The binder covers a patch of a DUF4298 domain-containing protein from Lactobacillales where two helical stretches and the loop between them present aromatic side chains among many acidic ones. It is an antibody Fv, with heavy (HC) and light (LC) chains. Every structure and every effect on binding described here is computed, not measured.

Target: MESEARIQAMENHADRVAALLTDFSKSLEAYAKSQAAVNKLSDYYGSEEWYRDFEVSNQGVLPSDLKCGVLSEDQVYNLLTDNYELAIRMLEIATQVIQNY

Starting Fv: VH: EVQLQESGPSLVKPSQTLSLTCSVTGDSVTSNHWSWIRKFPGNKLEYMGYINKRGGTLYHPSLKSRISITRDTSKNQYYLQLNSVTTEDTATYYCARRSKDYWGQGTSVTVSS VL: DIVLTQSPATLSVTPGDSVSLSCRASQSVGSYLHWYQQKSHESPRLLIKYASTSMSGIPSRFSGSGSGTDFTLSINSVETEDFGMYFCQQSNSRLTTFGGGTKLEIK

The predicted pose of the binder on its target:
């Protein structure tokens, strides 16, 4: 029946949307909580402490197994850039949702 | 638009010093970190090192005794100097910005008698 | 420095085959392992960042997995445009390093 097929298709859409909203809400909460860590990285990168740690790392006095990726050319820069671009994408999607409501 | 362009000799004799220039447009050499990368015959890549916004440098350990990366902020250029070259330094040399999404075209350097 | 060992060095396949490329790190790089493709006469293109995050515009047949020291780039149903060099790169240390590459070629 045409009505039966249409109802089934709409129920599948509803279940998919409900599941996606649940999963996204959890991720969005975690993302919001992570912004404190993002701010700490932003304050560190390019600071006096960052340059001091950079120079100390060149002196060979740090443990050889210490992670120093935050002193790399671009690890922190890329994380901050990825965060900014994600925020823009969120604004784009939110705008579309609001405009269609 | 950021653009990077390598320049320098295409042929260098063994034991001499290889000197390359990267000219940067669309960005300031003091506003970013800038790197040198080379690709050997056989397509192996080596990240040679970089210079940070304050002129501090970090080099690949195997090159540390003979590499120097410097810059000239008035010309908006940065430089590679590689001392005591051998035929094993034959490669295509690239300059690149930190995120490696802006690369120069590359310049081919042959080390040969 | 952190040494990345890629295997195999060359992988000869027919279009339509599915393949896996390996990258092994000499010490843990966490998830800071990235995959690049370089076709003949082109600049390297970033395919996968942070071990498994596909870049925008990369075909879904490309996927990455792994963490720590063992990483895999998978290509499901290789297409003729996929032939070329594939490199892994780590960014978990002060100095980034590249693997030696895997050449993907037509059988």
């Amino acid at each position: 029946m045409e009505s039966e097929a249409r109802i089934q298709a709409m129920e599948n859409h509803a279940d998919r949307v409900a599941a996606l909203l649940t999963d996204f809400s959890k991720s969005l909460e975690a993302y919001a909580k992570s912004q404190a860590a993002v701010n700490k990285l932003s304050d560190y990168y390019g600071s006096e402490e960052w340059y001091r740690d950079f120079e100390v790392s060149n002196q060979g006095v740090l443990p050889s197994d210490l992670k120093c990726g935050v002193l790399s050319e671009d690890q922190v820069y890329n994380l901050l850039t990825d965060n900014y671009e994600l925020a823009i994408r969120m604004l784009e999607i939110a705008t579309q949702v609001i405009q269609n409501y | 638009e950021v653009q990077l362009q390598e320049s320098g000799p295409s042929l260098v004799k063994p034991s001499q010093t290889l000197s390359l220039t990267c000219s940067v447009t669309g960005d300031s050499v003091t506003s970013n970190h800038w790197s040198w990368i080379r690709k050997f015959p056989g397509n192996k890549l080596e990240y040679m090192g970089y210079i940070n916004k304050r002129g501090g440098t970090l080099y690949h350990p195997s090159l540390k005794s003979r590499i120097s990366i410097t810059r000239d902020t008035s010309k908006n250029q940065y430089y590679l100097q590689l001392n005591s070259v051998t035929t094993e330094d034959t490669a295509t040399y690239y300059c690149a910005r930190r995120s490696k999404d802006y690369w120069g075209q590359g310049t081919s350097v042959t080390v040969s008698s | 420095d952190i040494v990345l060992t890629q295997s195999p060095a060359t992988l000869s396949v027919t279009p339509g085959d599915s393949v896996s490329l390996s990258c092994r790190a000499s010490q843990s790089v966490g998830s800071y392992l990235h995959w690049y493709q370089q076709k003949s006469h082109e600049s390297p293109r970033l395919l996968i960042k942070y071990a498994s995050t596909s870049m925008s515009g990369i075909p879904s047949r490309f996927s990455g997995s792994g963490s720590g020291t063992d990483f895999t780039l998978s290509i499901n149903s290789v297409e003729t445009e996929d032939f070329g060099m594939y490199f892994c790169q780590q960014s978990n240390s002060r100095l980034t390093t590249f693997g030696g590459g895997t050449k993907l070629e037509i059988k």

Numbering is sequential along each chain, with no antibody scheme. Binder residues carry HC or LC, and unprefixed residues are the target's. Each design is built on and compared with the current lead, initially the starting Fv.

## Design 1: HC 33 and 50

HC H33->W/Y50->N ranks worse. In the lead, HC H33 lies against Y45, W50 and E73, and HC Y50 against F54 and E73; both hydrogen-bond to the target's loop backbone. The variant cannot be placed reliably, perhaps because enlarging one ring and removing the other spoils that fit.

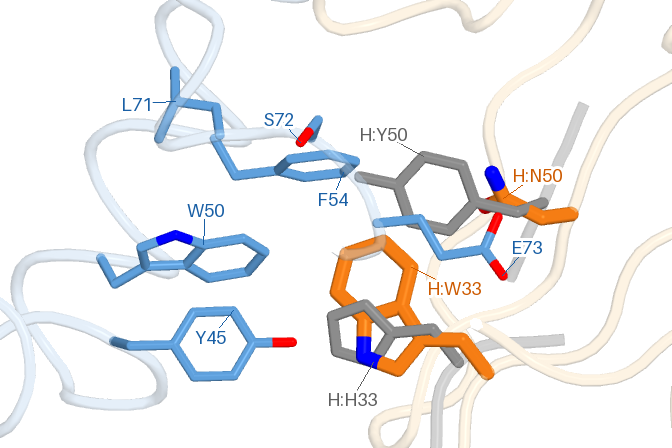
HC H33->W/Y50->N near W50, F54 and E73, with old side chains gray, new ones orange and target residues blue. Only one of the repeated predictions is pictured each time, with dashes for its possible hydrogen bonds; some don't hold up in repeat predictions, and the text doesn't count them.

## Design 2: HC 54 and 56

HC R54->S/G56->I brings a large predicted loss. Serine cannot reproduce the salt bridge from HC R54 to E48, and isoleucine adds a branched side chain where HC G56 only grazes F54 and E55. No dependable binding geometry emerges, and either substitution could be responsible.

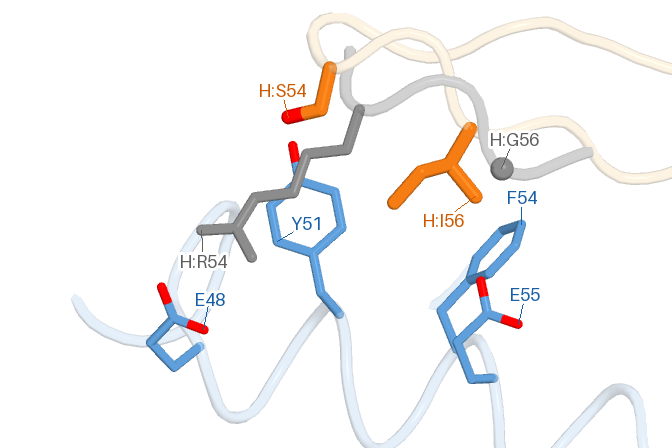
HC R54->S/G56->I laid onto the lead's pose, beside E48, Y51, F54 and E55.

## Design 3: HC 99 and LC 50

HC S99->V/LC Y50->K is expected to hurt. HC S99 has only marginal contact, whereas LC Y50 rests on L79 and hydrogen-bonds to D82. Lysine might seem suited to an aspartate neighbor, but the complex becomes uncertain, suggesting that added positive charge alone is not enough.

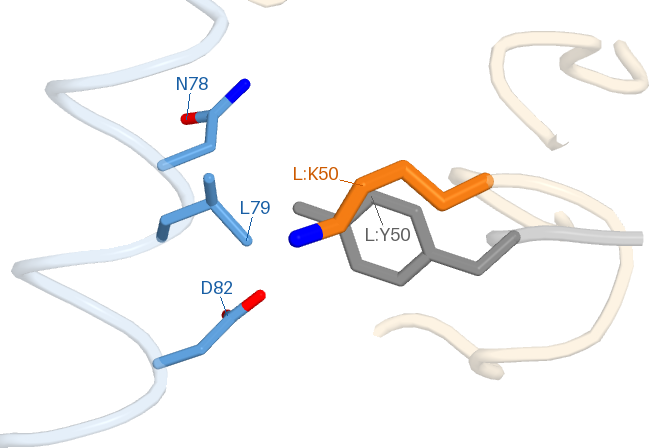
LC Y50->K overlaid on the lead's pose, near N78, L79 and D82.

## Design 4: LC 92 and 93

With LC N92->S/S93->D, the modelled interface improves, and this becomes the current lead. LC 92 trades packing against K67 for a backbone-to-backbone hydrogen bond with G69. LC 93 only brushes C68, G69 and S72 before and after, so the contacts leave the aspartate's share unexplained.

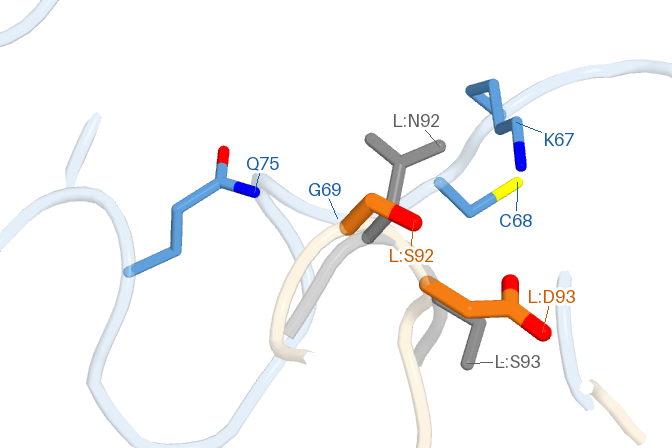
LC N92->S/S93->D with K67, C68, G69 and Q75.

## Design 5: HC 50 and LC 32

HC Y50->K/LC Y32->Q ranks far worse. HC Y50 meets F54 and E73 and bonds to the L71 backbone, while LC Y32 leans on Q75. Flexible polar side chains probably make poor replacements for these flat rings, though the variant yields no trustworthy complex to inspect.

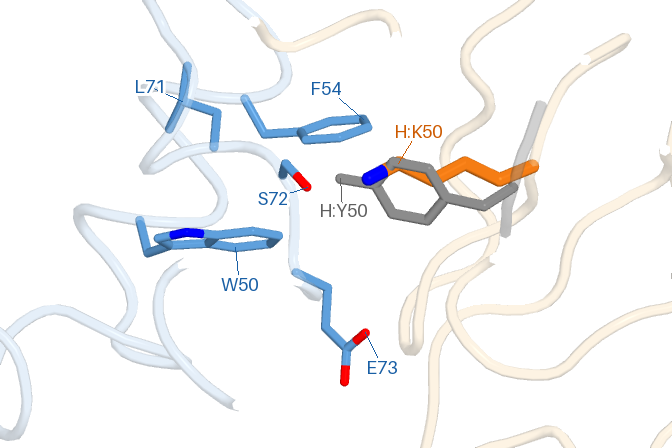
HC Y50->K among W50, F54, L71 and E73.

## Design 6: HC 56 and LC 92

The modelled interface deteriorates sharply with HC G56->Q/LC S92->N. Glutamine adds bulk near F54 and E55, and asparagine returns where LC S92 bonds to G69 through its backbone. The binder's placement is uncertain, and the old contacts do not explain so large a drop.

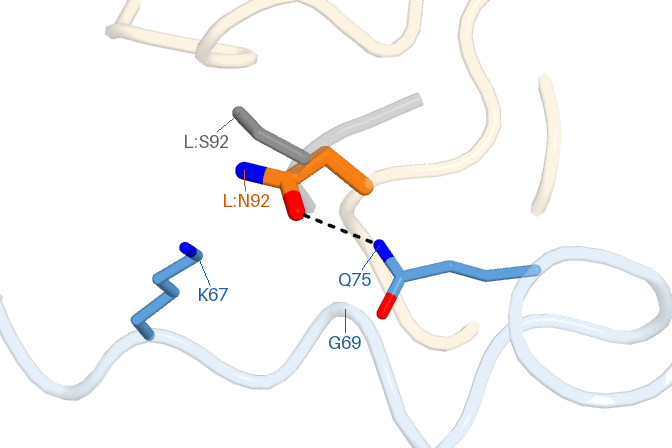
LC S92->N beside K67, G69 and Q75.

## Design 7: HC 54 and 56

HC R54->F/G56->S is expected to hurt badly. Phenylalanine could in principle cover Y51 as HC R54 does, but it cannot pair with E48. As in design 2, no convincing complex results. That hints that the charge matters, although HC 56 changes both times too.

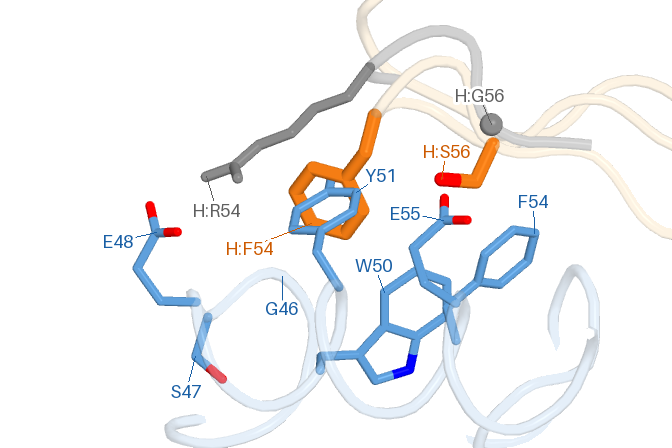
HC R54->F/G56->S superimposed on the lead's pose, near E48, Y51, F54 and E55.

## Design 8: HC 53 and 58

HC K53->Y/L58->F gives a large predicted loss. In the lead, HC K53 hardly reaches Y51, and HC L58 sits against F54. The new rings may crowd this aromatic face, but without a reliable placement that remains a guess.

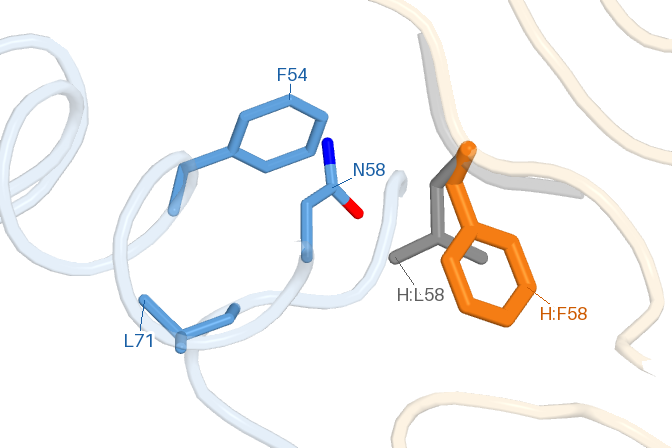
HC L58->F with F54, N58 and L71.

## Design 9: HC 99 and LC 94

HC S99->T/LC R94->N ranks much worse. In the current lead, HC S99 hydrogen-bonds to D74 and N78, while LC R94 lies along S57, C68 and L71 and bonds to S57 and N58. The new contacts are unresolved; asparagine is probably too short for that span, and threonine's branch may also interfere.

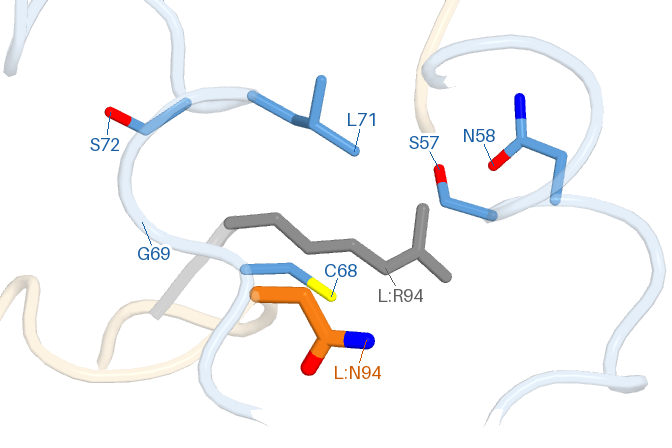
LC R94->N laid onto the lead's pose, among S57, N58, C68 and L71.

## Design 10: HC 98 and LC 92

HC R98->L/LC S92->N gives a large predicted gain and becomes the current lead. HC L98 gives up arginine's hydrogen bond to Y45 and contact with Y77, but keeps the backbone bond to E73 and nestles against E73 and D74. LC N92 retains the G69 backbone bond and adds a hydrogen bond to K67.

Elsewhere, HC S35 now bonds to E73, HC K53 reaches Y45 and HC S99 presses on D74. The compact leucine may let its neighbors settle closer, though neither substitution is tested alone.

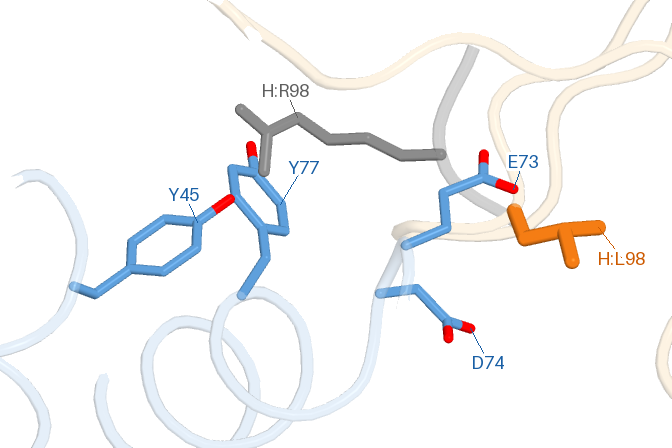
HC R98->L beside Y45, E73, D74 and Y77.

## Design 11: HC 33 and 52

With HC H33->Y/N52->Y, the modelled interface deteriorates greatly. HC H33 fits against Y45, W50 and E73, and HC N52 against W50, Y51 and F54. The variant finds no clear seat on the target, plausibly because two tyrosines overfill the space around W50.

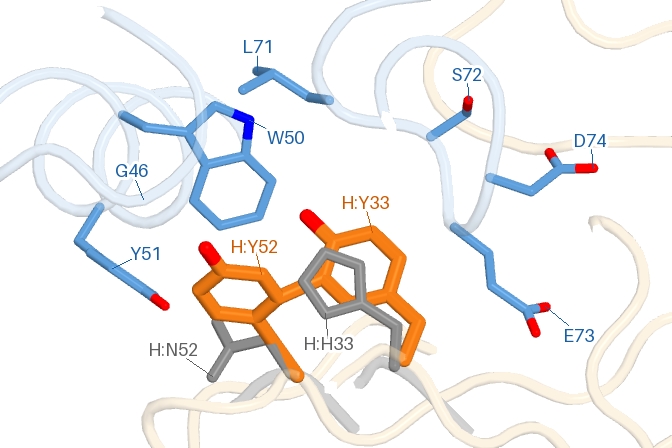
HC H33->Y/N52->Y overlaid on the lead's pose, near W50, Y51 and E73.

## Design 12: HC 99 and LC 94

HC S99->I/LC R94->K ranks far worse, although much of the interface survives. Isoleucine still touches D74 and Y77, and lysine keeps arginine's contacts except the backbone bond with C68. However, HC H33 loses its bond to E73, HC K53 its packing on Y45 and HC L98 its packing on D74. Small shifts may be spreading across the site.

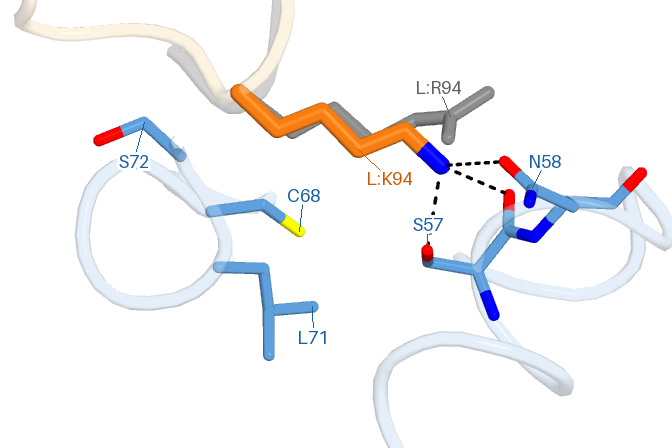
LC R94->K with S57, N58, C68 and L71.

## Design 13: HC 50 and LC 92

A large predicted loss follows HC Y50->D/LC N92->W. Aspartate removes the ring lying on F54 and would put negative charge beside E73. Tryptophan is much bulkier than LC N92 and cannot accept a hydrogen bond from K67 in the same way. Either could explain why no credible complex appears.

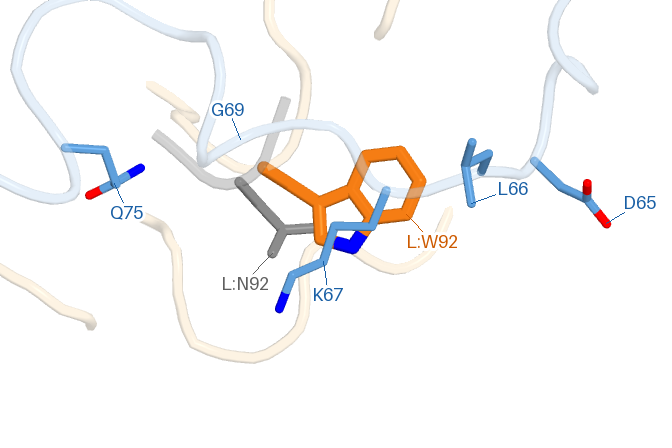
LC N92->W near D65, K67, G69 and Q75.

## Design 14: HC 56 and LC 91

HC G56->Q/LC S91->N ranks better and is carried forward as the current lead. HC Q56 rests on F54 and E55, which glycine scarcely reached. LC N91 keeps the backbone bond to Q75, packs against that residue and adds a hydrogen bond to D74. These additions apparently outweigh lost packing at HC K53 and HC S99. The same glutamine was part of a large loss in design 6, so its effect may depend on context.

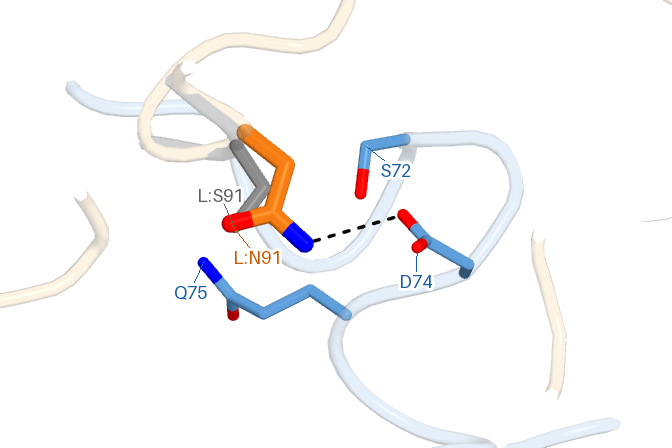
LC S91->N beside S72, D74 and Q75.

## Design 15: LC 32 and 50

LC Y32->F/Y50->N is expected to hurt. LC F32 keeps Q75 and picks up L79, while LC N50 still hydrogen-bonds to D82 but no longer covers it or L79. HC K100 also loses its bonds to N78 and D82. New contacts from HC Q56 to Y51 and LC K49 to E85 seem insufficient to compensate.

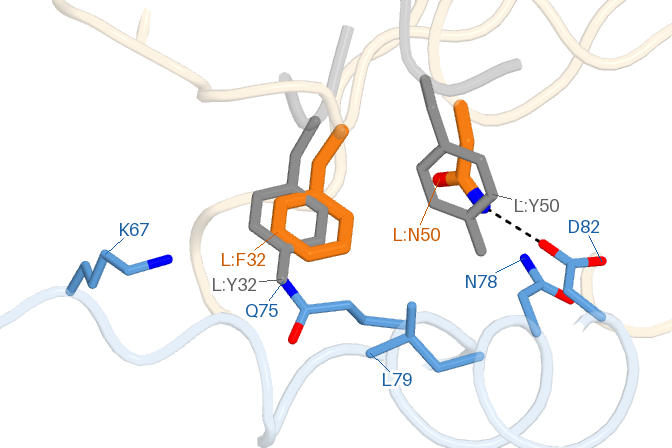
LC Y32->F/Y50->N with Q75, N78, L79 and D82.

## What the target asks for

Design 14 is the best overall and ranks far better than the start. It carries HC G56->Q/R98->L and LC S91->N/S93->D, with LC 92 back at its original asparagine.

Final Fv: VH: EVQLQESGPSLVKPSQTLSLTCSVTGDSVTSNHWSWIRKFPGNKLEYMGYINKRGQTLYHPSLKSRISITRDTSKNQYYLQLNSVTTEDTATYYCARLSKDYWGQGTSVTVSS VL: DIVLTQSPATLSVTPGDSVSLSCRASQSVGSYLHWYQQKSHESPRLLIKYASTSMSGIPSRFSGSGSGTDFTLSINSVETEDFGMYFCQQNNDRLTTFGGGTKLEIK

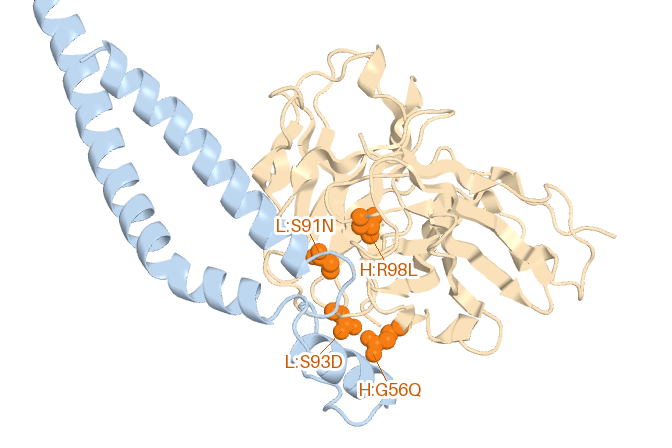
The final complex, with the target pale blue, the binder pale orange and side chains that differ from the start as orange spheres.

The predictions favor neutral hydrogen-bonding groups around the target's central loop: HC H33, HC S35 and HC Y47 at E73, LC N91 at D74 and LC N92 at K67. Despite the nearby acids, the best designs have leucine rather than arginine at HC 98. Positive charge is favored along the helices, where HC R54 pairs with E48, HC K100 with D82 and E85, and LC K49 with D82.

They also favor covering F54 with HC Y50, HC Q56 and HC L58, keeping LC Y32 and LC Y50 over Q75 and L79, and retaining the long LC R94 between S57 and C68. Because substitutions come in pairs, the warnings for individual positions are tentative: avoid larger rings at HC 33, 52 and 58, branched side chains at HC 99, and replacing either chain's Y50, HC R54 or LC R94.